# Side-chain swaps in a nanobody against arsenate reductase

The target is bacterial arsenate reductase (glutaredoxin).

Target sequence: MSKVTIYHKPTCTTSKKALKKLEEMGIDFDVVKYYETPFTKNKLKGLLKKAGLKPADILRKRAKEYKELDFKNKNYTQDEILSFLVDNPDLIERPIIEKGDKAILARPVEKIDEFLK

Starting nanobody, numbered sequentially along the chain: QVQLQESGGGLVQAGGSLRLSCTTSGFTFSDYALSWFRQAPGEEREFVGAILLDVDLIDYADSVEGRFTISRDNAKNTFYLQMNSLKTEDTAVYYCARNSRPGSMSRNPEGYDVWGQGTQVTVSS

Backbone model:
Amino acid sequence: MSKVTIYHKPTCTTSKKALKKLEEMGIDFDVVKYYETPFTKNKLKGLLKKAGLKPADILRKRAKEYKELDFKNKNYTQDEILSFLVDNPDLIERPIIEKGDKAILARPVEKIDEFLK
Amino acid sequence: QVQLQESGGGLVQAGGSLRLSCTTSGFTFSDYALSWFRQAPGEEREFVGAILLDVDLIDYADSVEGRFTISRDNAKNTFYLQMNSLKTEDTAVYYCARNSRPGSMSRNPEGYDVWGQGTQVTVSS
Repeated sequence: MSKVTIYHKPTCTTSKKALKKLEEMGIDFDVVKYYETPFTKNKLKGLLKKAGLKPADILRKRAKEYKELDFKNKNYTQDEILSFLVDNPDLIERPIIEKGDKAILARPVEKIDEFLK
Repeated sequence: QVQLQESGGGLVQAGGSLRLSCTTSGFTFSDYALSWFRQAPGEEREFVGAILLDVDLIDYADSVEGRFTISRDNAKNTFYLQMNSLKTEDTAVYYCARNSRPGSMSRNPEGYDVWGQGTQVTVSS
């Protein structure tokens, strides 16, 4: 059986709702607090591949670093964006749900229903 | 050495209440999911409820939700099962258990590596 993992930020409302949804489904899952156990570049790259997403697709526009790195005006490569995400966890949009070879960015949380169906 | 020990079992009339305690030692209390399971004679262990303190998550089996409450005393490394509105079908040996992996949640007994000895709860009609 493929294990479900939630990449979780405890203070994020959407991430808390996703955690509660997993609990209500009664499935086994792991919680990874990625601020405390940071992604490596290879791990995040692999997770994005499972989700069919590019690094730019998970940029959190509300993050302080989004403005500081001037993403509105700069044309960074995807590899550069990946490095920024690894170095600055607050740039990473959350939560991400992983199962086996697949993953999703669970925004909105209702995507979990179809993903784990 | 990781240890869990249940207490508080006994005989109670249907409709009554009972509080079970599970005292833990040898690990960081907040890092692991801690669960109550129960087993009636001739049956498999059944999930009752679990707490993962680190992310403020409490899970109950449908059959006990609304009647049973999990709580904890972090200073004593103890968690509790308050059982209200008890029914004869709640009669079982109650076990506390620790999930084998920090940060993991499971309703499956196989997800748990350390178990208490059990405490008998008997609900008479």

All structures and binding outcomes here are computed rather than measured, and may be mistaken.

## CDR2 beside the target strand

The first candidate changes binder leucine 52 to asparagine, at a CDR2 position that only grazes target Val31. It ranks far worse than the starting design, which remains the template for the next swap. No reliable binding pose emerges. So slight a contact does not explain the loss, though the leucine may help shape the binder's loops.

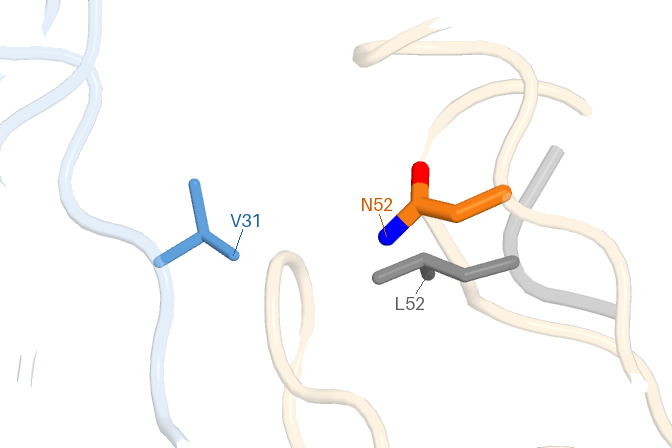
Leucine 52 to asparagine near target Val31, with the old side chain gray, the new one orange and target residues blue. Throughout, dashed lines are the polar contacts of just the one model drawn; the text goes by what most predictions agree on, which may be fewer bonds.

## CDR3 at the target loop

Serine 106 to glutamine alters a CDR3 residue that rests against target Asp28 and hydrogen-bonds to it. The predicted effect is strongly negative, and the complex cannot be placed with confidence. The longer side chain probably overshoots a bond that serine makes at close range.

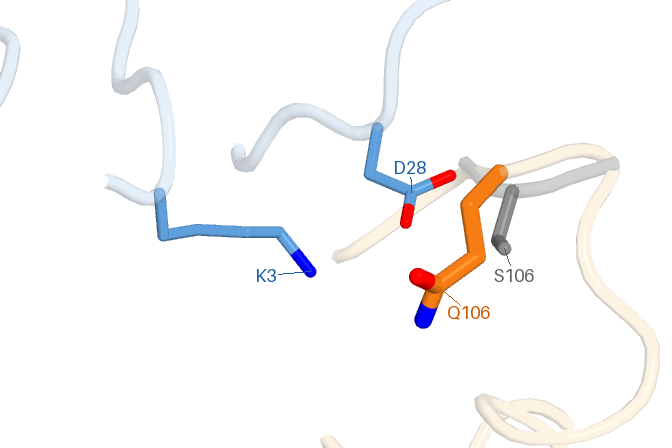
Serine 106 to glutamine, with target Lys3 and Asp28.

Next door, arginine 107 to tyrosine replaces a side chain lying against target Gly26. This candidate is far inferior by the score and has no dependable pose. A rigid, neutral ring may be a poor substitute for a flexible cation near target Glu23 and Asp28.

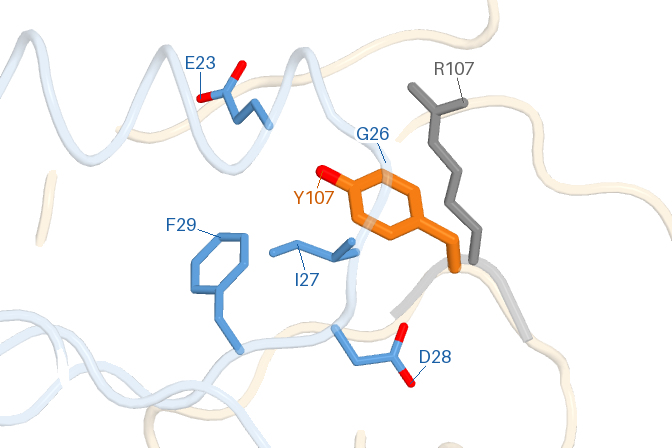
Arginine 107 to tyrosine, with target Glu23 and Gly26 through Phe29.

Arginine 107 to aspartate shortens the same side chain beside target Gly26 and reverses its charge. The result ranks far worse, again without a trustworthy pose. Repulsion from the acidic target surface is a likely cause.

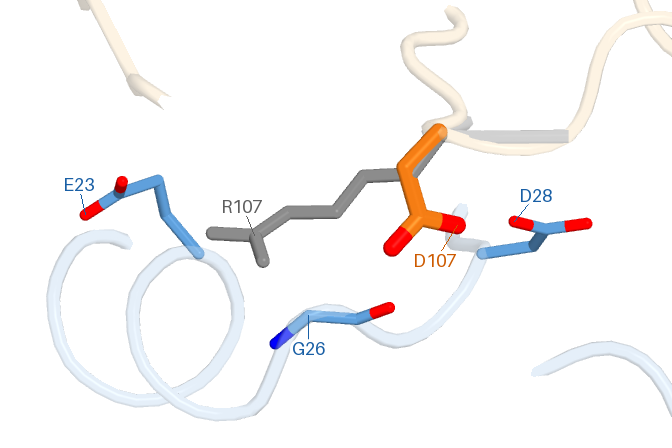
Arginine 107 to aspartate, laid onto the template's pose, with target Glu23, Gly26 and Asp28.

## Along the target strand and helix

In CDR2, aspartate 54 to phenylalanine replaces the salt-bridge partner of target Lys33. The predicted effect is positive, and this candidate becomes the template. Phe54 lies against target Val31 and Lys33 and makes a backbone hydrogen bond to the latter. Covering the valine and the lysine's hydrocarbon stem may be worth more than an ion pair that competes with water.

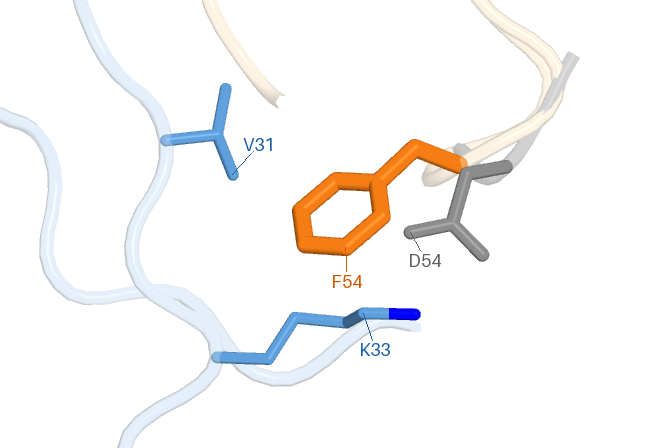
Aspartate 54 to phenylalanine, with target Val31 and Lys33.

Serine 104 to glycine removes the side chain of a CDR3 residue hydrogen-bonded to target Lys3 and Asp30. The ranking is about the same, so the template keeps serine. Glycine only brushes target Phe29 and Asp30, which suggests that those bonds contribute little overall.

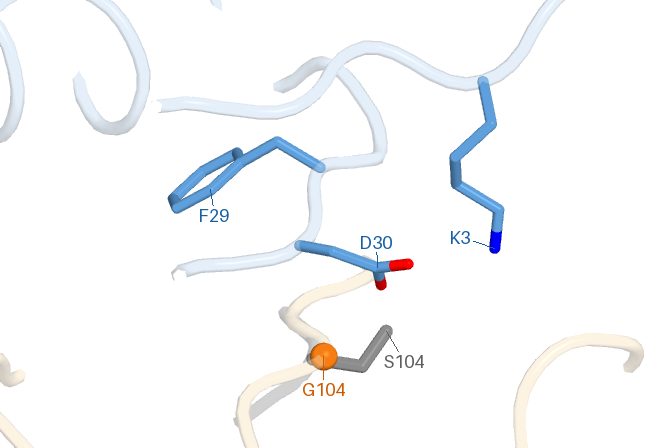
Serine 104 to glycine, with target Lys3, Phe29 and Asp30.

Leucine 57 to arginine changes a CDR2 residue nestled against target Phe29 and the helix residues Leu19 and Glu23. By the score it is far inferior, and no convincing pose is found. Although the glutamate offers an opposite charge, this largely nonpolar patch probably cannot accommodate a long, charged side chain.

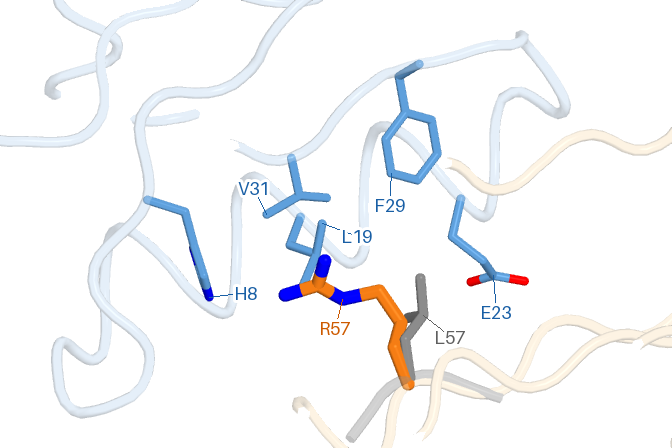
Leucine 57 to arginine, laid onto the template's pose, with target His8, Leu19, Glu23, Phe29 and Val31.

Two CDR3 swaps come together: asparagine 99 to leucine and glycine 103 to asparagine. Asn99 has no persistent target contact, while Gly103 shares a backbone hydrogen bond with target Val31. The pair ranks better, and both swaps enter the template.

Leu99 also lacks a steady contact, and Asn103 keeps the backbone bond. Binder Ser104 settles against target Asp30, while Phe54 loses its packing with target Lys33 and Leu57 with target Phe29. These shifts do not clearly explain the gain. A better-supported loop is possible, but neither swap can be credited alone.

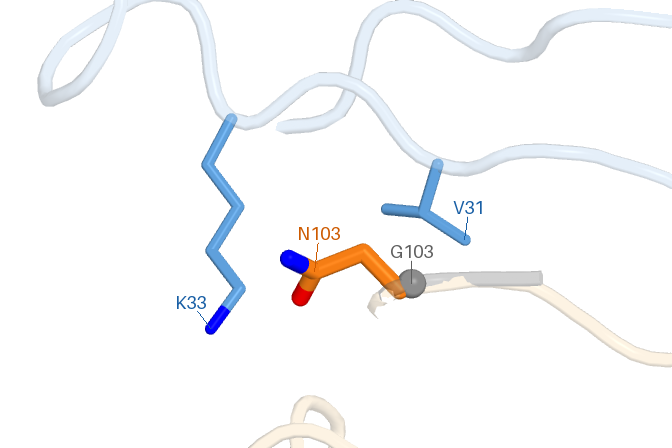
Glycine 103 to asparagine, with target Val31 and Lys33.

## Around target Glu23 and Phe29

Arginine 107 to leucine replaces a residue that now hydrogen-bonds to the backbone of target Glu23 as well as touching Gly26. The predicted effect is negative, and arginine stays. Leucine preserves the Gly26 contact but loses the bond, suggesting that nonpolar contact cannot replace a charged hydrogen-bond donor here.

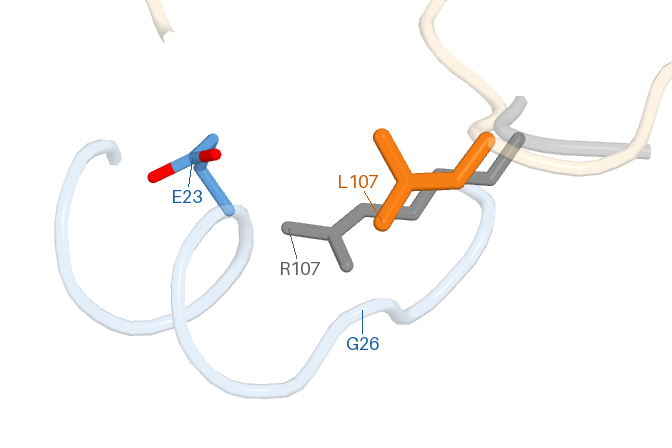
Arginine 107 to leucine, with target Glu23 and Gly26.

Methionine 105 to tyrosine alters a CDR3 residue that leans on target Phe29 and pairs with its backbone. The candidate is about level with the template and is not adopted. Tyrosine retains both interactions, although binder Arg107 loses contact with target Gly26. Either large side chain appears able to cover the phenylalanine.

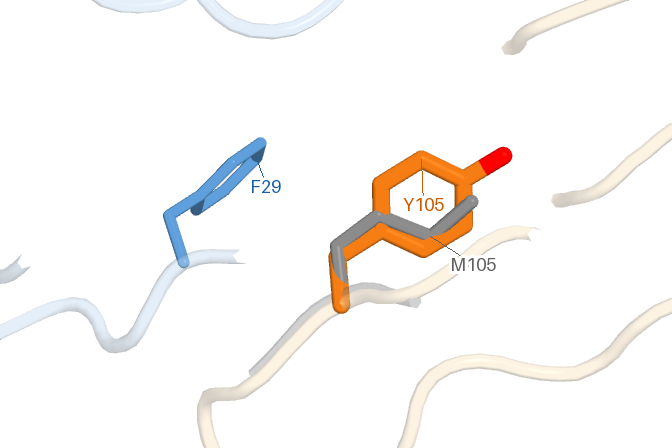
Methionine 105 to tyrosine, with target Phe29.

In CDR2, aspartate 59 to leucine removes a negative charge that sits against target Glu23, itself negative. This swap ranks far worse and yields no reliable pose. Any relief from repulsion is presumably outweighed by leucine's bulk.

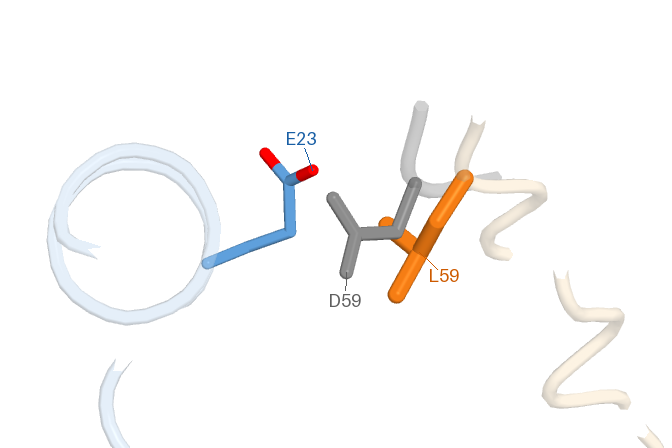
Aspartate 59 to leucine, with target Glu23.

Aspartate 59 to alanine removes the same charge beside target Glu23, leaving only a methyl group. The candidate is superior by the score and becomes the template. Ala59 still touches the glutamate, binder Met105 now reaches it too, and binder Arg107 trades its contact with target Gly26 for a salt bridge to Glu23. Removing the acid without adding bulk seems to let these neighbors close in.

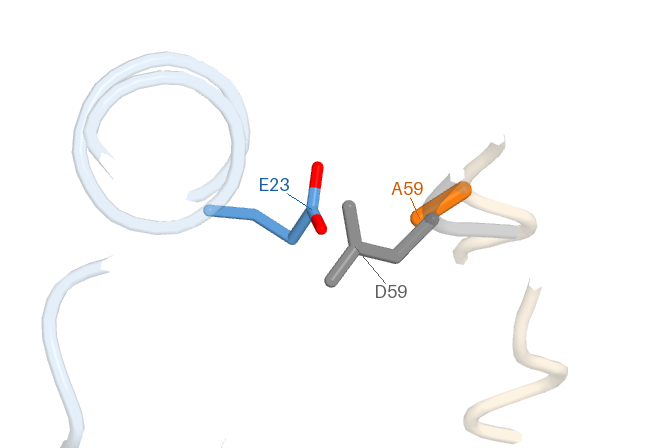
Aspartate 59 to alanine, with target Glu23.

## Contacts with target Lys33, Glu23 and Asp30

Phenylalanine 54 to aspartate and alanine 59 to aspartate together restore two starting residues. In the template, Phe54 touches target Val31 and makes a backbone bond to Lys33, while Ala59 meets target Glu23. The predicted effect is strongly negative, and the template stands.

Asp54 regains its salt bridge with target Lys33 but lies near Glu36, and Asp59 again faces target Glu23. Binder Val55 loses contact with target Val31, while Arg107 returns to target Gly26. Repulsion at both sites is plausible and agrees with the single swaps, though their shares cannot be separated here.

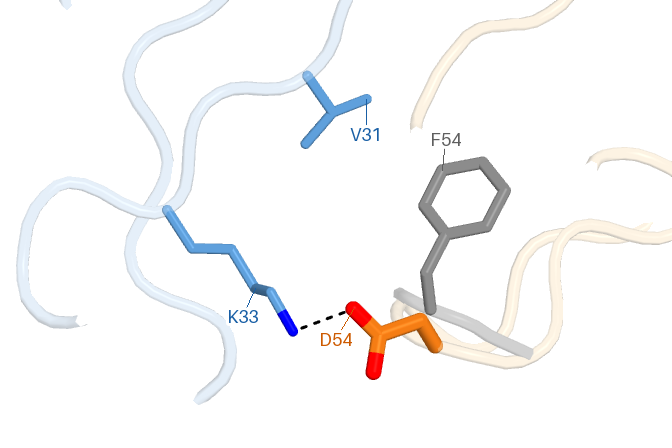
Phenylalanine 54 to aspartate, with target Val31 and Lys33.

Alanine 59 to valine enlarges the side chain touching target Glu23. It ranks worse, so alanine is retained. Valine keeps the same contact, which leaves the cause unclear, but together with the leucine result it suggests that space is tight.

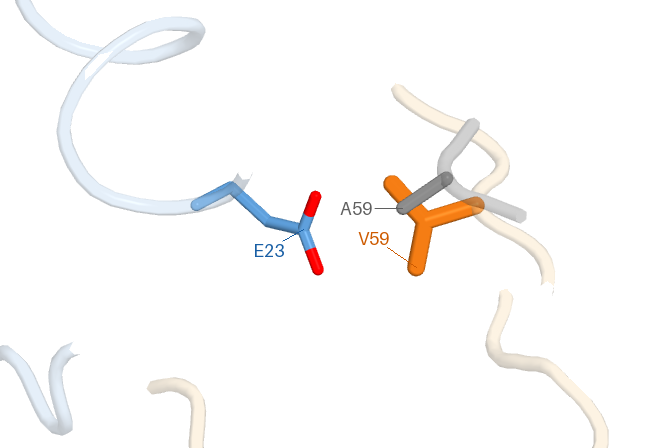
Alanine 59 to valine, with target Glu23.

Phenylalanine 54 to tyrosine is combined with serine 104 to alanine. Phe54 engages target Val31 and Lys33, and Ser104 touches and hydrogen-bonds to target Asp30. The predicted effect is roughly neutral, and neither swap is kept.

Tyr54 preserves the earlier interactions and adds packing against target Lys33, while Ala104 touches target Asp30 without the bond. Binder Ile58 gains a backbone hydrogen bond to target Lys20, and Leu57 loses contact with target Leu19. Both swaps seem tolerated, although opposing effects could cancel.

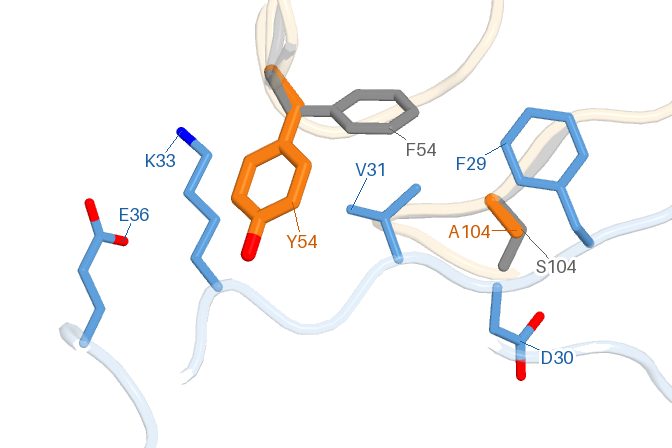
Phenylalanine 54 to tyrosine and serine 104 to alanine, with target Phe29, Asp30, Val31, Lys33 and Glu36.

## The flanks of CDR3

Arginine 107 to lysine exchanges the cation that forms a salt bridge with target Glu23. The candidate ranks about the same, leaving the template unchanged. Lysine keeps the bridge, lies against the glutamate and hydrogen-bonds to its backbone, while binder Met105 loses contact with it. Of the replacements tried here, only lysine holds the ranking, which points to positive charge as the useful feature.

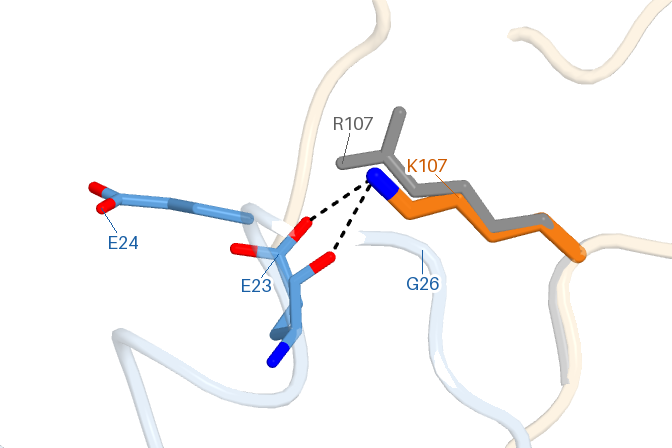
Arginine 107 to lysine, with target Glu23, Glu24 and Gly26.

Serine 100 to glutamate adds a charge at a binder position with no lasting target contact. By the score the two designs are comparable, and serine stays. Glutamate likewise finds no steady partner, which may explain the indifference, although binder Met105 loses its contact with target Glu23.

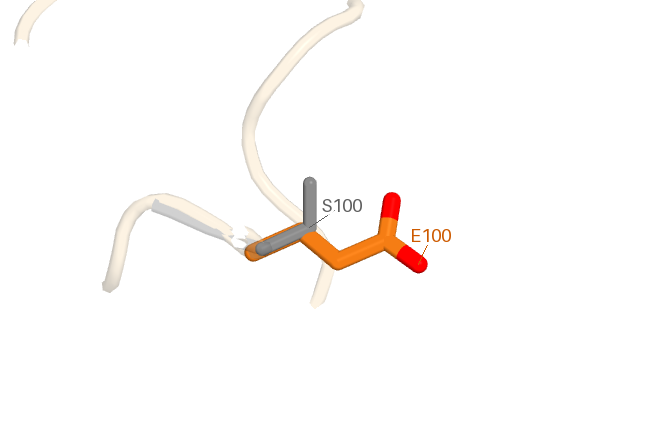
Serine 100 to glutamate, with no target residue close enough to draw.

## The interface as a whole

The best design carries aspartate 54 to phenylalanine, aspartate 59 to alanine, asparagine 99 to leucine and glycine 103 to asparagine. It ranks far better than the start, and its interface is predicted with confidence.

Final sequence: QVQLQESGGGLVQAGGSLRLSCTTSGFTFSDYALSWFRQAPGEEREFVGAILLFVDLIAYADSVEGRFTISRDNAKNTFYLQMNSLKTEDTAVYYCARLSRPNSMSRNPEGYDVWGQGTQVTVSS

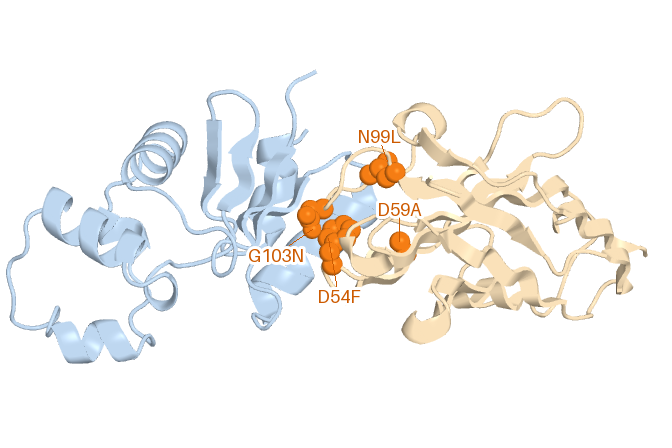
The final complex, with the target pale blue, the binder pale orange and side chains that differ from the start as orange spheres.

In CDR2, the predictions favor nonpolar side chains sized to their sites: an aromatic ring at 54 over target Val31, leucine at 57 against target Leu19 and Glu23, and a small alanine at 59 beside that glutamate. Binder Val55, never varied, covers target Leu19 and Val31.

In CDR3, they favor a long cation at 107 for target Glu23 and serine at 106 for target Asp28. The backbones of binder residues 103 and 105 pair with target Val31 and Phe29, with methionine or tyrosine serving at 105. Binder Arg101, also untested, forms a salt bridge with target Asp30. Position 104 accepts the small residues tried, and Leu99 and Asn103 are supported only as a pair.

The predictions disfavor aspartate at binder positions 54, 59 and 107, neutral replacements at 107, and valine or leucine at 59. They also argue against asparagine at 52, arginine at 57 and glutamine at 106.